# Fitting a small protein to a hydrophobic patch among glutamates

The site on this DUF234 domain-containing protein from Thermotogota poses a mixed chemical problem. Its helices offer leucine, phenylalanine and methionine side chains for a binder to cover, but among them sit glutamates, which are costly to bury without a partner. A neighboring loop offers backbone groups for hydrogen bonding.

The target sequence: MVKKSYPVTERKGRRNSIYTLNDNFFEFWYRFVFPNKELIDMERIDVVLEEKIKPQMSTYLGNTFEQICREFLIRMNGLGKLPFVFERIGKWWGNNPIKKRQEEIDILAYSRDHALFAECKWQNKKAGLETLERLFERSSFFDFKYKYYAIFSKSGFTSELEEMASHAKNIMLYSTEEIEKA

The starting design, a 70-residue minibinder: MPDDDAEYVYVSRRIRDEREERLLEEFVREEGGRVYVYDREDGRVLFLGFPEPRSDREIRRRFREWLRRR

Predicted complex (target, then binder):
Amino acid sequence: MVKKSYPVTERKGRRNSIYTLNDNFFEFWYRFVFPNKELIDMERIDVVLEEKIKPQMSTYLGNTFEQICREFLIRMNGLGKLPFVFERIGKWWGNNPIKKRQEEIDILAYSRDHALFAECKWQNKKAGLETLERLFERSSFFDFKYKYYAIFSKSGFTSELEEMASHAKNIMLYSTEEIEKA
Amino acid sequence: MPDDDAEYVYVSRRIRDEREERLLEEFVREEGGRVYVYDREDGRVLFLGFPEPRSDREIRRRFREWLRRR
């Protein structure tokens, strides 16, 4: 219980961002190696790879990418390079009362009247208008006065999305190259 | 990366009626805005860009007033 509320104020610095990146090795070990130690000890690495790692690899890399994107936004916030300064940031999930299903937002960063809704795409496909539409739909559950949207993509963006974002004040597109430069 | 030369703030609106779509496109154009269309299986989504930030409530109000003037 101490982890939930107490450490946040003491861990606001840039050191928290660096620590998170360094934990990716330990997350891989805990997710794939530790639970399958018996199979590995029996020299059945083929079973671990084919049945434990490969089916979950996309999810694992997506979660890691999401964390990288969140740390990027924290860094940009501290540098004053976002359209507003957020006071809170995290993953959000809740029920969609119309569709009666769980919805989630990879990153919601907000202050009283401003919110940034972000989607993190770790896939071999370009992110397009369908991704933006989902963000707008999910943002409609929130009553912020000013709403901003960001899409992070490993494989880039469709031409139509790039065109739209190029003249948009409230839509930002971030490639992996842009994340690394910050 | 936000660009200070950007001209529009976007919102989205789901459309199930072609007549409403055409009227909305005309309204947005007269307001100095821009429209992008995304087709779904269950209808169409318009991304409406305005030179100034606008809430859903304000857009609906202005659109109704614009309709009455026509």

All structures and outcomes here are computed, not measured. A script chooses the mutations, and each variant is compared with the reference, meaning the best design so far. Residues numbered up to 70 belong to the binder, and those above 100 to the target.

## F to W at position 47

F47, on the binder's third strand, rests against L129, L132, E133, F136 and M164 of the target. With tryptophan there, the variant may well bind about as tightly, in the prediction, and the reference stays.

W47 keeps those neighbors and adds a hydrogen bond to E133, while R14 loses its salt bridge to that glutamate. The larger ring seems to fit, with gains and losses canceling.

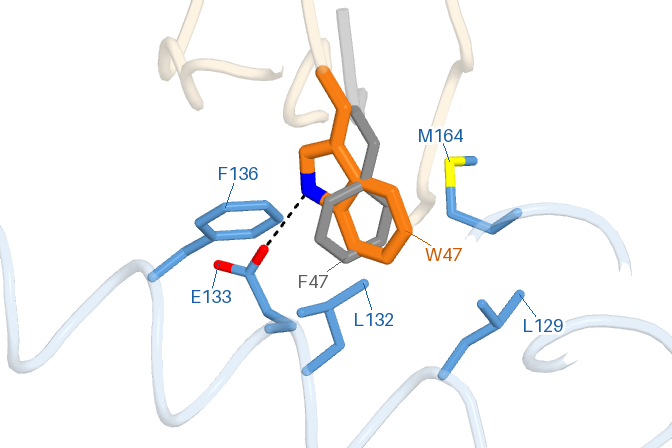
F to W at position 47 beside L129, L132, E133, F136 and M164, with the old side chain gray, the new one orange and the target's residues blue. Only one of the repeated predictions is pictured each time, with dashes for its possible hydrogen bonds; the discussion ignores those that don't recur across predictions.

## Y to N at position 8, V to I at position 9

On the first strand, Y8 makes backbone hydrogen bonds with H167 and K169, while V9 leans on K169 and N170. The prediction for the pair is likely better binding, and this becomes the reference.

The pose shifts. N8 only grazes the target, while I9 settles against F136, M164, H167 and A168 and takes over Y10's backbone hydrogen bond to N170. A branched hydrocarbon plausibly suits this nonpolar pocket, though either mutation could drive the shift.

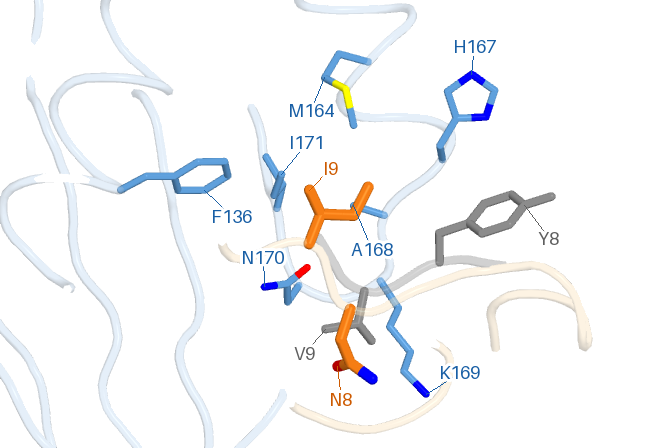
V to I at position 9 and Y to N at position 8, with F136, M164 and H167 through I171.

## Y to F at position 10, R to Q at position 14

Y10 now lies against K147 and Y149, and R14 forms a salt bridge with E133. With these mutations, the binder is expected to hold the target far less avidly, so neither is kept.

F10 only brushes F136 and N170, and Q14 finds no lasting partner. Removing a positive charge beside an acidic helix could be costly, but its effect cannot be separated from that of the lost hydroxyl.

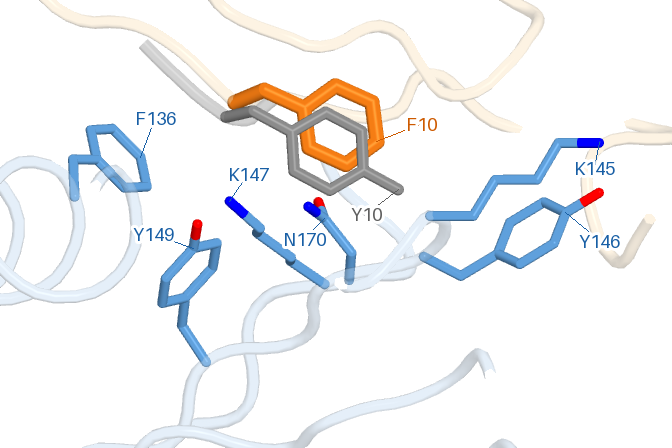
Y to F at position 10, with F136, K145, Y146, K147, Y149 and N170.

## E to K at position 7, S to D at position 12

E7, just before the first strand, pairs its backbone with H167 and K169. S12 touches F136. These mutations are expected to weaken the complex greatly, and both are dropped.

The model cannot place this binder reliably. Lysine near K169 and aspartate near the acidic helix could each meet repulsion, but that is conjecture.

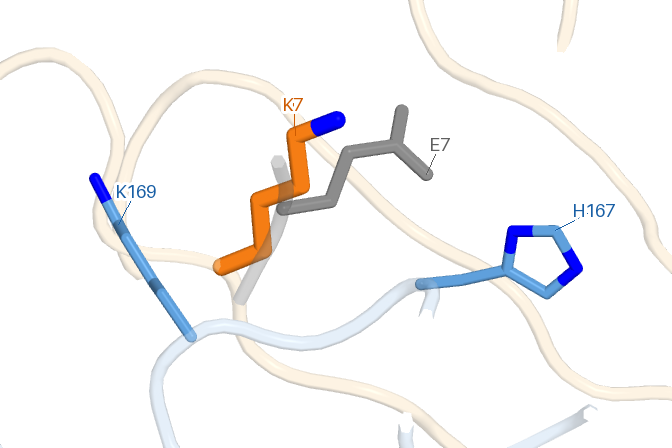
E to K at position 7, laid onto the earlier design's pose beside H167 and K169.

## Y to T at position 36, D to W at position 39

On the second strand, Y36 covers M164 and H167, while D39 hardly reaches E160. In the model, this variant plausibly binds much worse, and the reference stands.

No dependable pose emerges. Threonine is probably too short to replace the ring's coverage, though the bulky tryptophan may also be responsible.

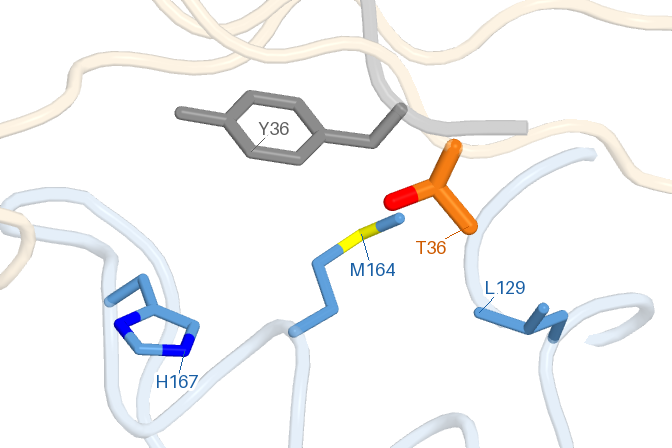
Y to T at position 36, with L129, M164 and H167.

## Y to F at position 10, S to E at position 12, R to L at position 40, D to T at position 56

Y10 contacts K147 and Y149, S12 touches F136, R40 pairs with E160, and D56 skims S140. The modelled variant may well bind far less tightly and is set aside.

F10 moves onto F136 and L40 onto L129 and E130, while E12 and T56 make no steady contact. I9 loses F136 and H167. A disturbed pocket and a more negative binder are both possible causes.

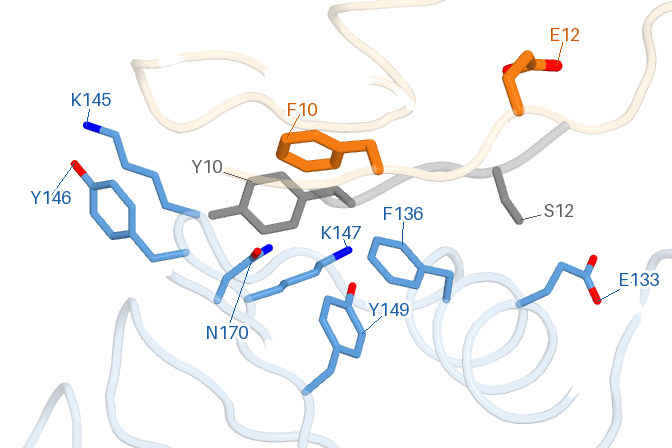
Y to F at position 10 and S to E at position 12, with E133, F136, K145 through K147, Y149 and N170.

## E to L at position 7

E7 holds H167 and K169 through its backbone. The forecast for leucine is likely better binding, and the mutation joins the reference.

L7 makes the same bonds. Elsewhere, D3 gains a backbone bond with S166, N8 settles on K169, and Y10 bonds to the backbone of K145. Leucine may help this stretch adopt a suitable shape, since its own contacts do not explain the gain.

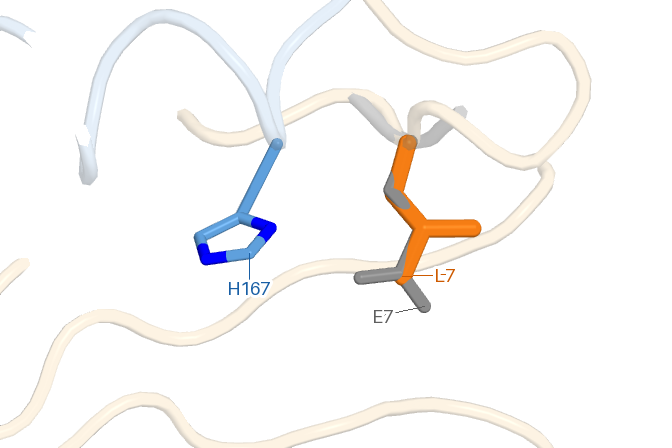
E to L at position 7, beside H167.

## A to L at position 6, Y to G at position 10, Y to F at position 36, Y to H at position 38

A6 touches A168 and K169. Y10 contacts Y146, K147 and N170 and hydrogen-bonds to the target's backbone. Y36 covers M164 and H167, while Y38 spans L129, E160, E163 and M164, with hydrogen bonds to the last two. The mutated binder is predicted to bind more avidly, and all four changes carry forward.

L6 lies on H167 and K169, F36 keeps its neighbors, H38 retains L129 and E160, and G10 makes little contact. R40 switches from E160 to E130, and P51 gains a backbone bond to K169. Shedding bulk may let the sheet seat better, although no single mutation can take the credit.

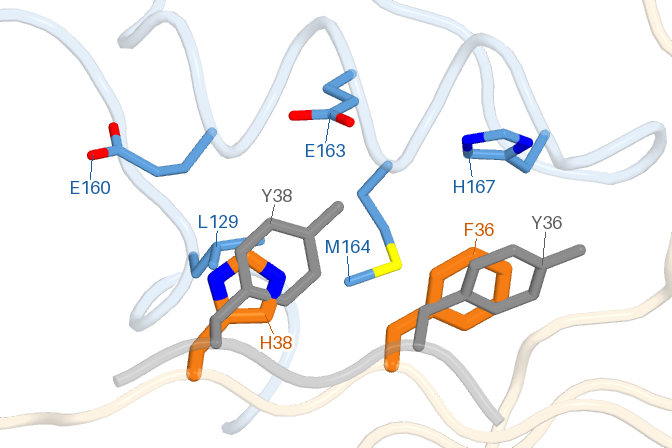
Y to H at position 38 and Y to F at position 36, with L129, E160, E163, M164 and H167.

## M to D at position 1, L to Y at position 7, H to Y at position 38, V to E at position 45

M1 touches H167, L7 bonds to H167 and K169, H38 meets L129 and E160, and V45 rests on E133. This set is expected to weaken the complex severely and is discarded.

The binder's placement becomes uncertain. A glutamate facing E133 is a natural suspect, but it is one change among four.

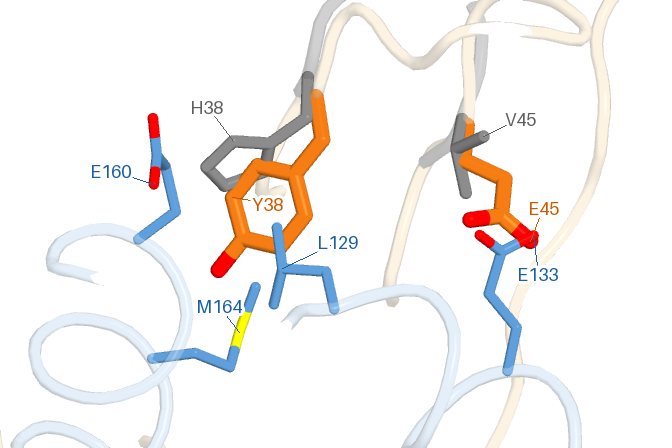
H to Y at position 38 and V to E at position 45, laid onto the earlier design's pose with L129, E133, E160 and M164.

## L to Y at position 7, N to Y at position 8, E to D at position 18, H to R at position 38

L7 pairs with the target's backbone, N8 touches K169, and H38 meets L129 and E160. E18, in the first helix, has no regular partner. Predicted binding is much worse, so the reference holds.

The pose shifts: Y7 lies on K169 and N170, and Y8 moves onto M164, A168 and I171, while I9 loses F136. R38 gains a salt bridge with E130, and D18 stays clear. The strand appears to slip out of register, which the new bridge may not offset.

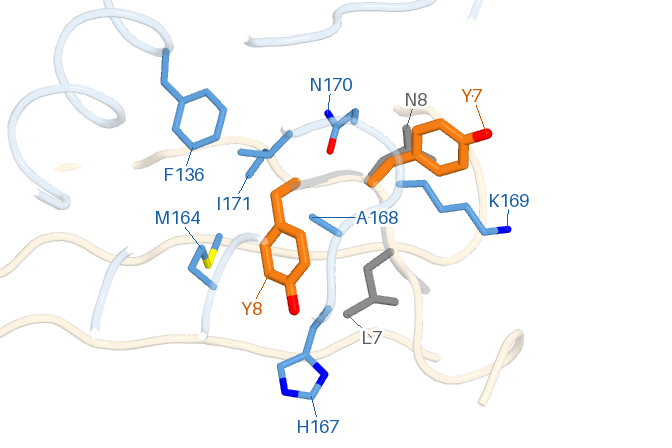
N to Y at position 8 and L to Y at position 7, with F136, M164 and H167 through I171.

## I to R at position 9, F to Y at position 36, R to Q at position 40, F to L at position 47

I9, F36 and F47 surround M164, with I9 and F47 also touching F136. R40 pairs with E130. The variant may well bind far less tightly, by the model's estimate, and is not kept.

There is no trustworthy pose to inspect. Arginine would put a charge in a nonpolar pocket, a plausible penalty, although the smaller L47 and the neutral Q40 could contribute.

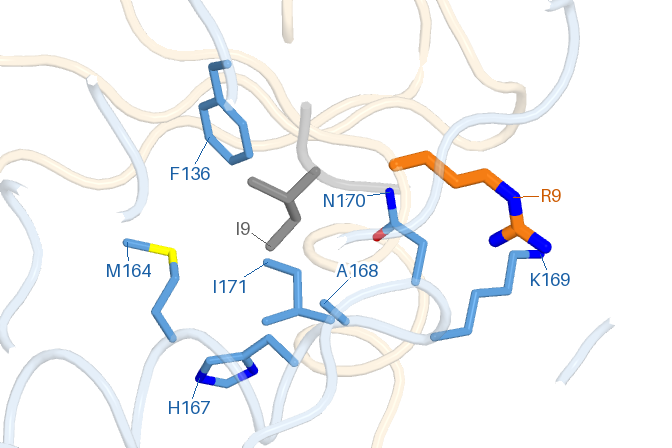
I to R at position 9, laid onto the earlier design's pose with F136, M164 and H167 through I171.

## G to Y at position 10, H to I at position 38

G10 sits at the fringe of F136 and Y149, and H38 touches L129 and E160. The computed outlook is likely much worse binding, leaving the reference unchanged.

Y10 scarcely reaches F136, and I38 keeps only L129. I9 loses F136, F47 loses E133, and the bridge from R40 to E130 breaks. Either mutation could be unseating the sheet.

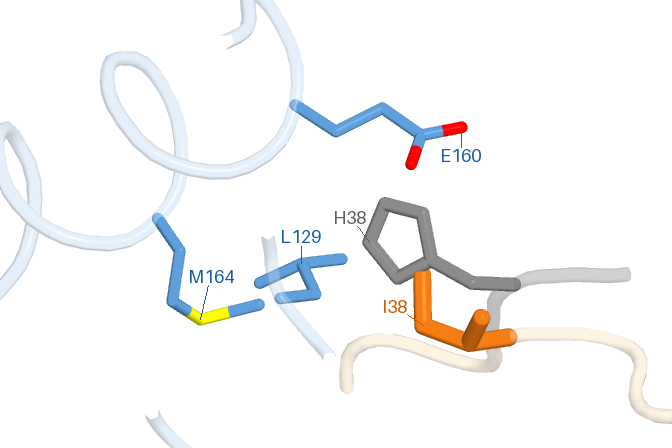
H to I at position 38, with L129, E160 and M164.

## L to A at position 7, S to A at position 12

L7 supplies backbone bonds to H167 and K169, while S12 grazes E133 and F136. With two alanines, the binder is predicted to bind less avidly, and neither is adopted.

Both positions keep their contacts, though V45 loses E133. The contacts explain little, but the result fits a preference for leucine at position 7.

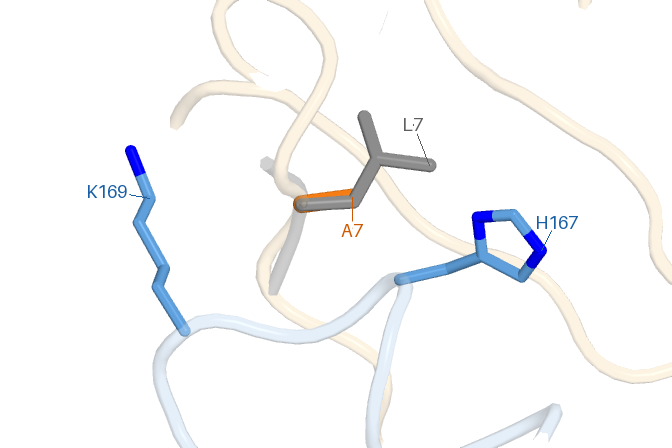
L to A at position 7, beside H167 and K169.

## N to Y at position 8, I to V at position 9, G to Y at position 10, H to Y at position 38

These mutations restore starting residues. N8 touches K169, I9 fills its pocket, G10 makes little contact, and H38 meets L129 and E160. Reverting them is expected to weaken the complex greatly, so the reference stays.

Y8 adds N170 and Y38 adds M164, while Y10 only skims F136. V9 keeps the bond to N170 but lacks isoleucine's contacts with F136 and H167. The added rings apparently cannot make up for a less well filled pocket, and may themselves interfere.

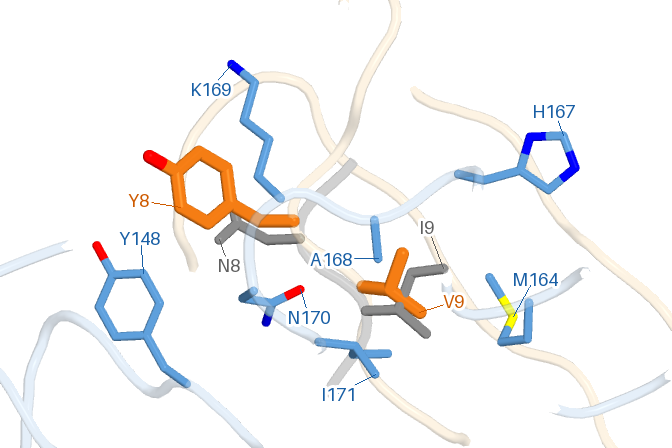
I to V at position 9 and N to Y at position 8, with Y148, M164 and H167 through I171.

## N to H at position 8

N8 rests against K169. With histidine, the modelled binder plausibly binds about the same, and asparagine remains.

H8 also rests on K169, while P51 loses its backbone bond to that residue. The position seems to have room for another polar side chain.

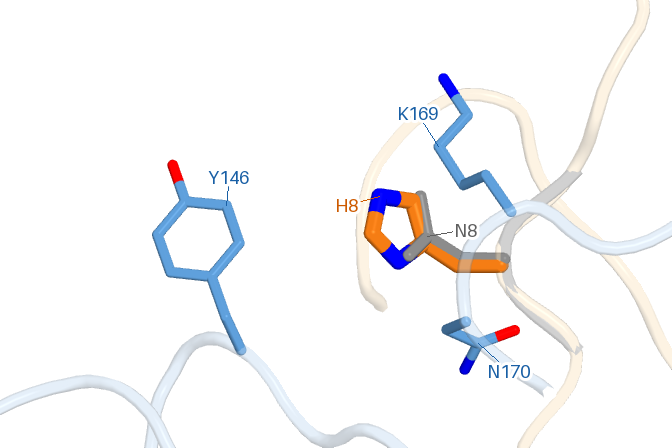
N to H at position 8, with Y146, K169 and N170.

## L to E at position 7

L7 bonds to H167 and K169 through its backbone. Taken alone, the return to glutamate is predicted to bind less tightly, and leucine stays.

E7 preserves both bonds, so the contacts again give no explanation. Still, leucine now outperforms glutamate in two backgrounds, perhaps by steadying the local conformation.

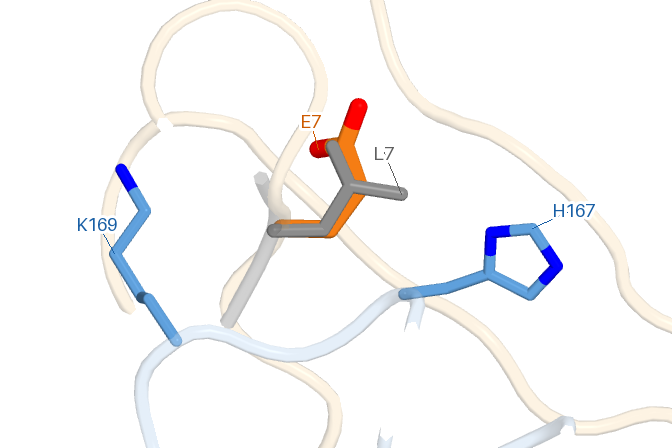
L to E at position 7, beside H167 and K169.

## S to W at position 12, R to T at position 34

S12 lightly touches E133 and F136, as R34 does H167. The prediction is likely worse binding, and both mutations are dropped.

W12 presses against E133 and F136, and T34 loses touch with the target. The salt bridges from R14 and R40 disappear, as does V45's contact with E133. The large ring may crowd its neighbors, though it is not tested alone.

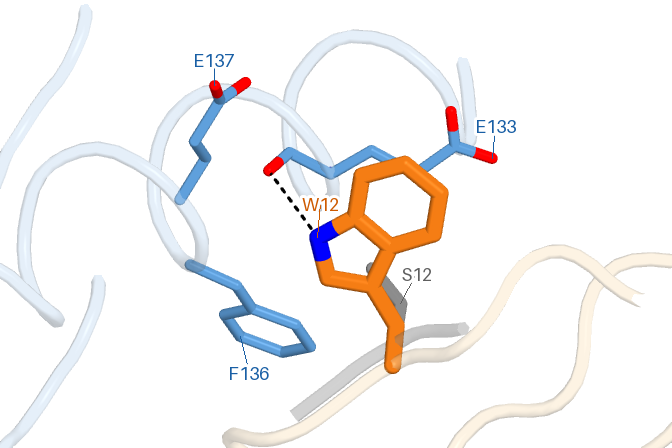
S to W at position 12, with E133, F136 and E137.

## N to E at position 8

N8 lies against K169. With glutamate, the binder is expected to bind much as before, and the reference is retained.

E8 keeps K169 and adds a hydrogen bond to N170. At a position that is probably exposed, this bond may be worth little more than the bonds to water it replaces.

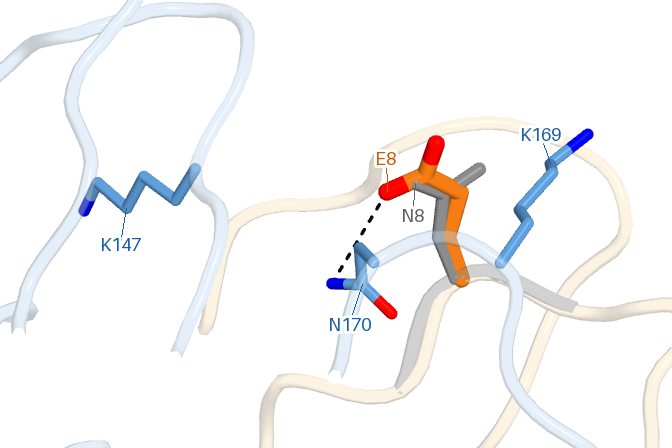
N to E at position 8, with K147, K169 and N170.

## The best design

The best design carries L6, L7, N8, I9, G10, F36 and H38 in place of the starting residues. Its interface is modelled with confidence, and it is predicted to bind far better than the starting design.

Its sequence: MPDDDLLNIGVSRRIRDEREERLLEEFVREEGGRVFVHDREDGRVLFLGFPEPRSDREIRRRFREWLRRR

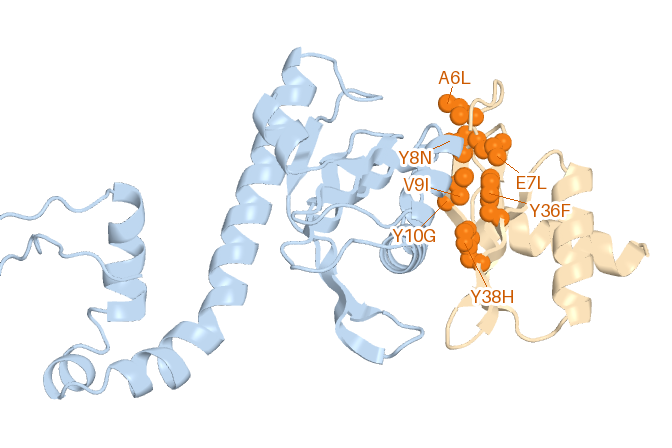
The final complex, with the target pale blue, the binder pale orange and side chains that differ from the start as orange spheres.

## What this target wants

The predictions favor a hydrophobic center over the target's L129, F136 and M164: isoleucine at binder position 9 and aromatic rings at 36 and 47, where tryptophan also fits at 47. Alongside it, the backbone at positions 7, 9 and 51 bonds to the target's H167, K169 and N170. Leucine is preferred at 7, and L6 rests on the same stretch. Position 8 accepts asparagine, histidine or glutamate.

At the rim, the favored design has glycine at 10, serine at 12, histidine at 38, and arginines at 14 and 40 paired with the target's E133 and E130. These preferences are less certain because those positions change only in combination.

With the same caution, the predictions argue against a charge at 9, acids at 12 or 45, a small side chain at 36, and added aromatic bulk at 7, 8, 10 or 12. A new contact is seldom enough if the pocket around I9 or the strand's register is disturbed to make it.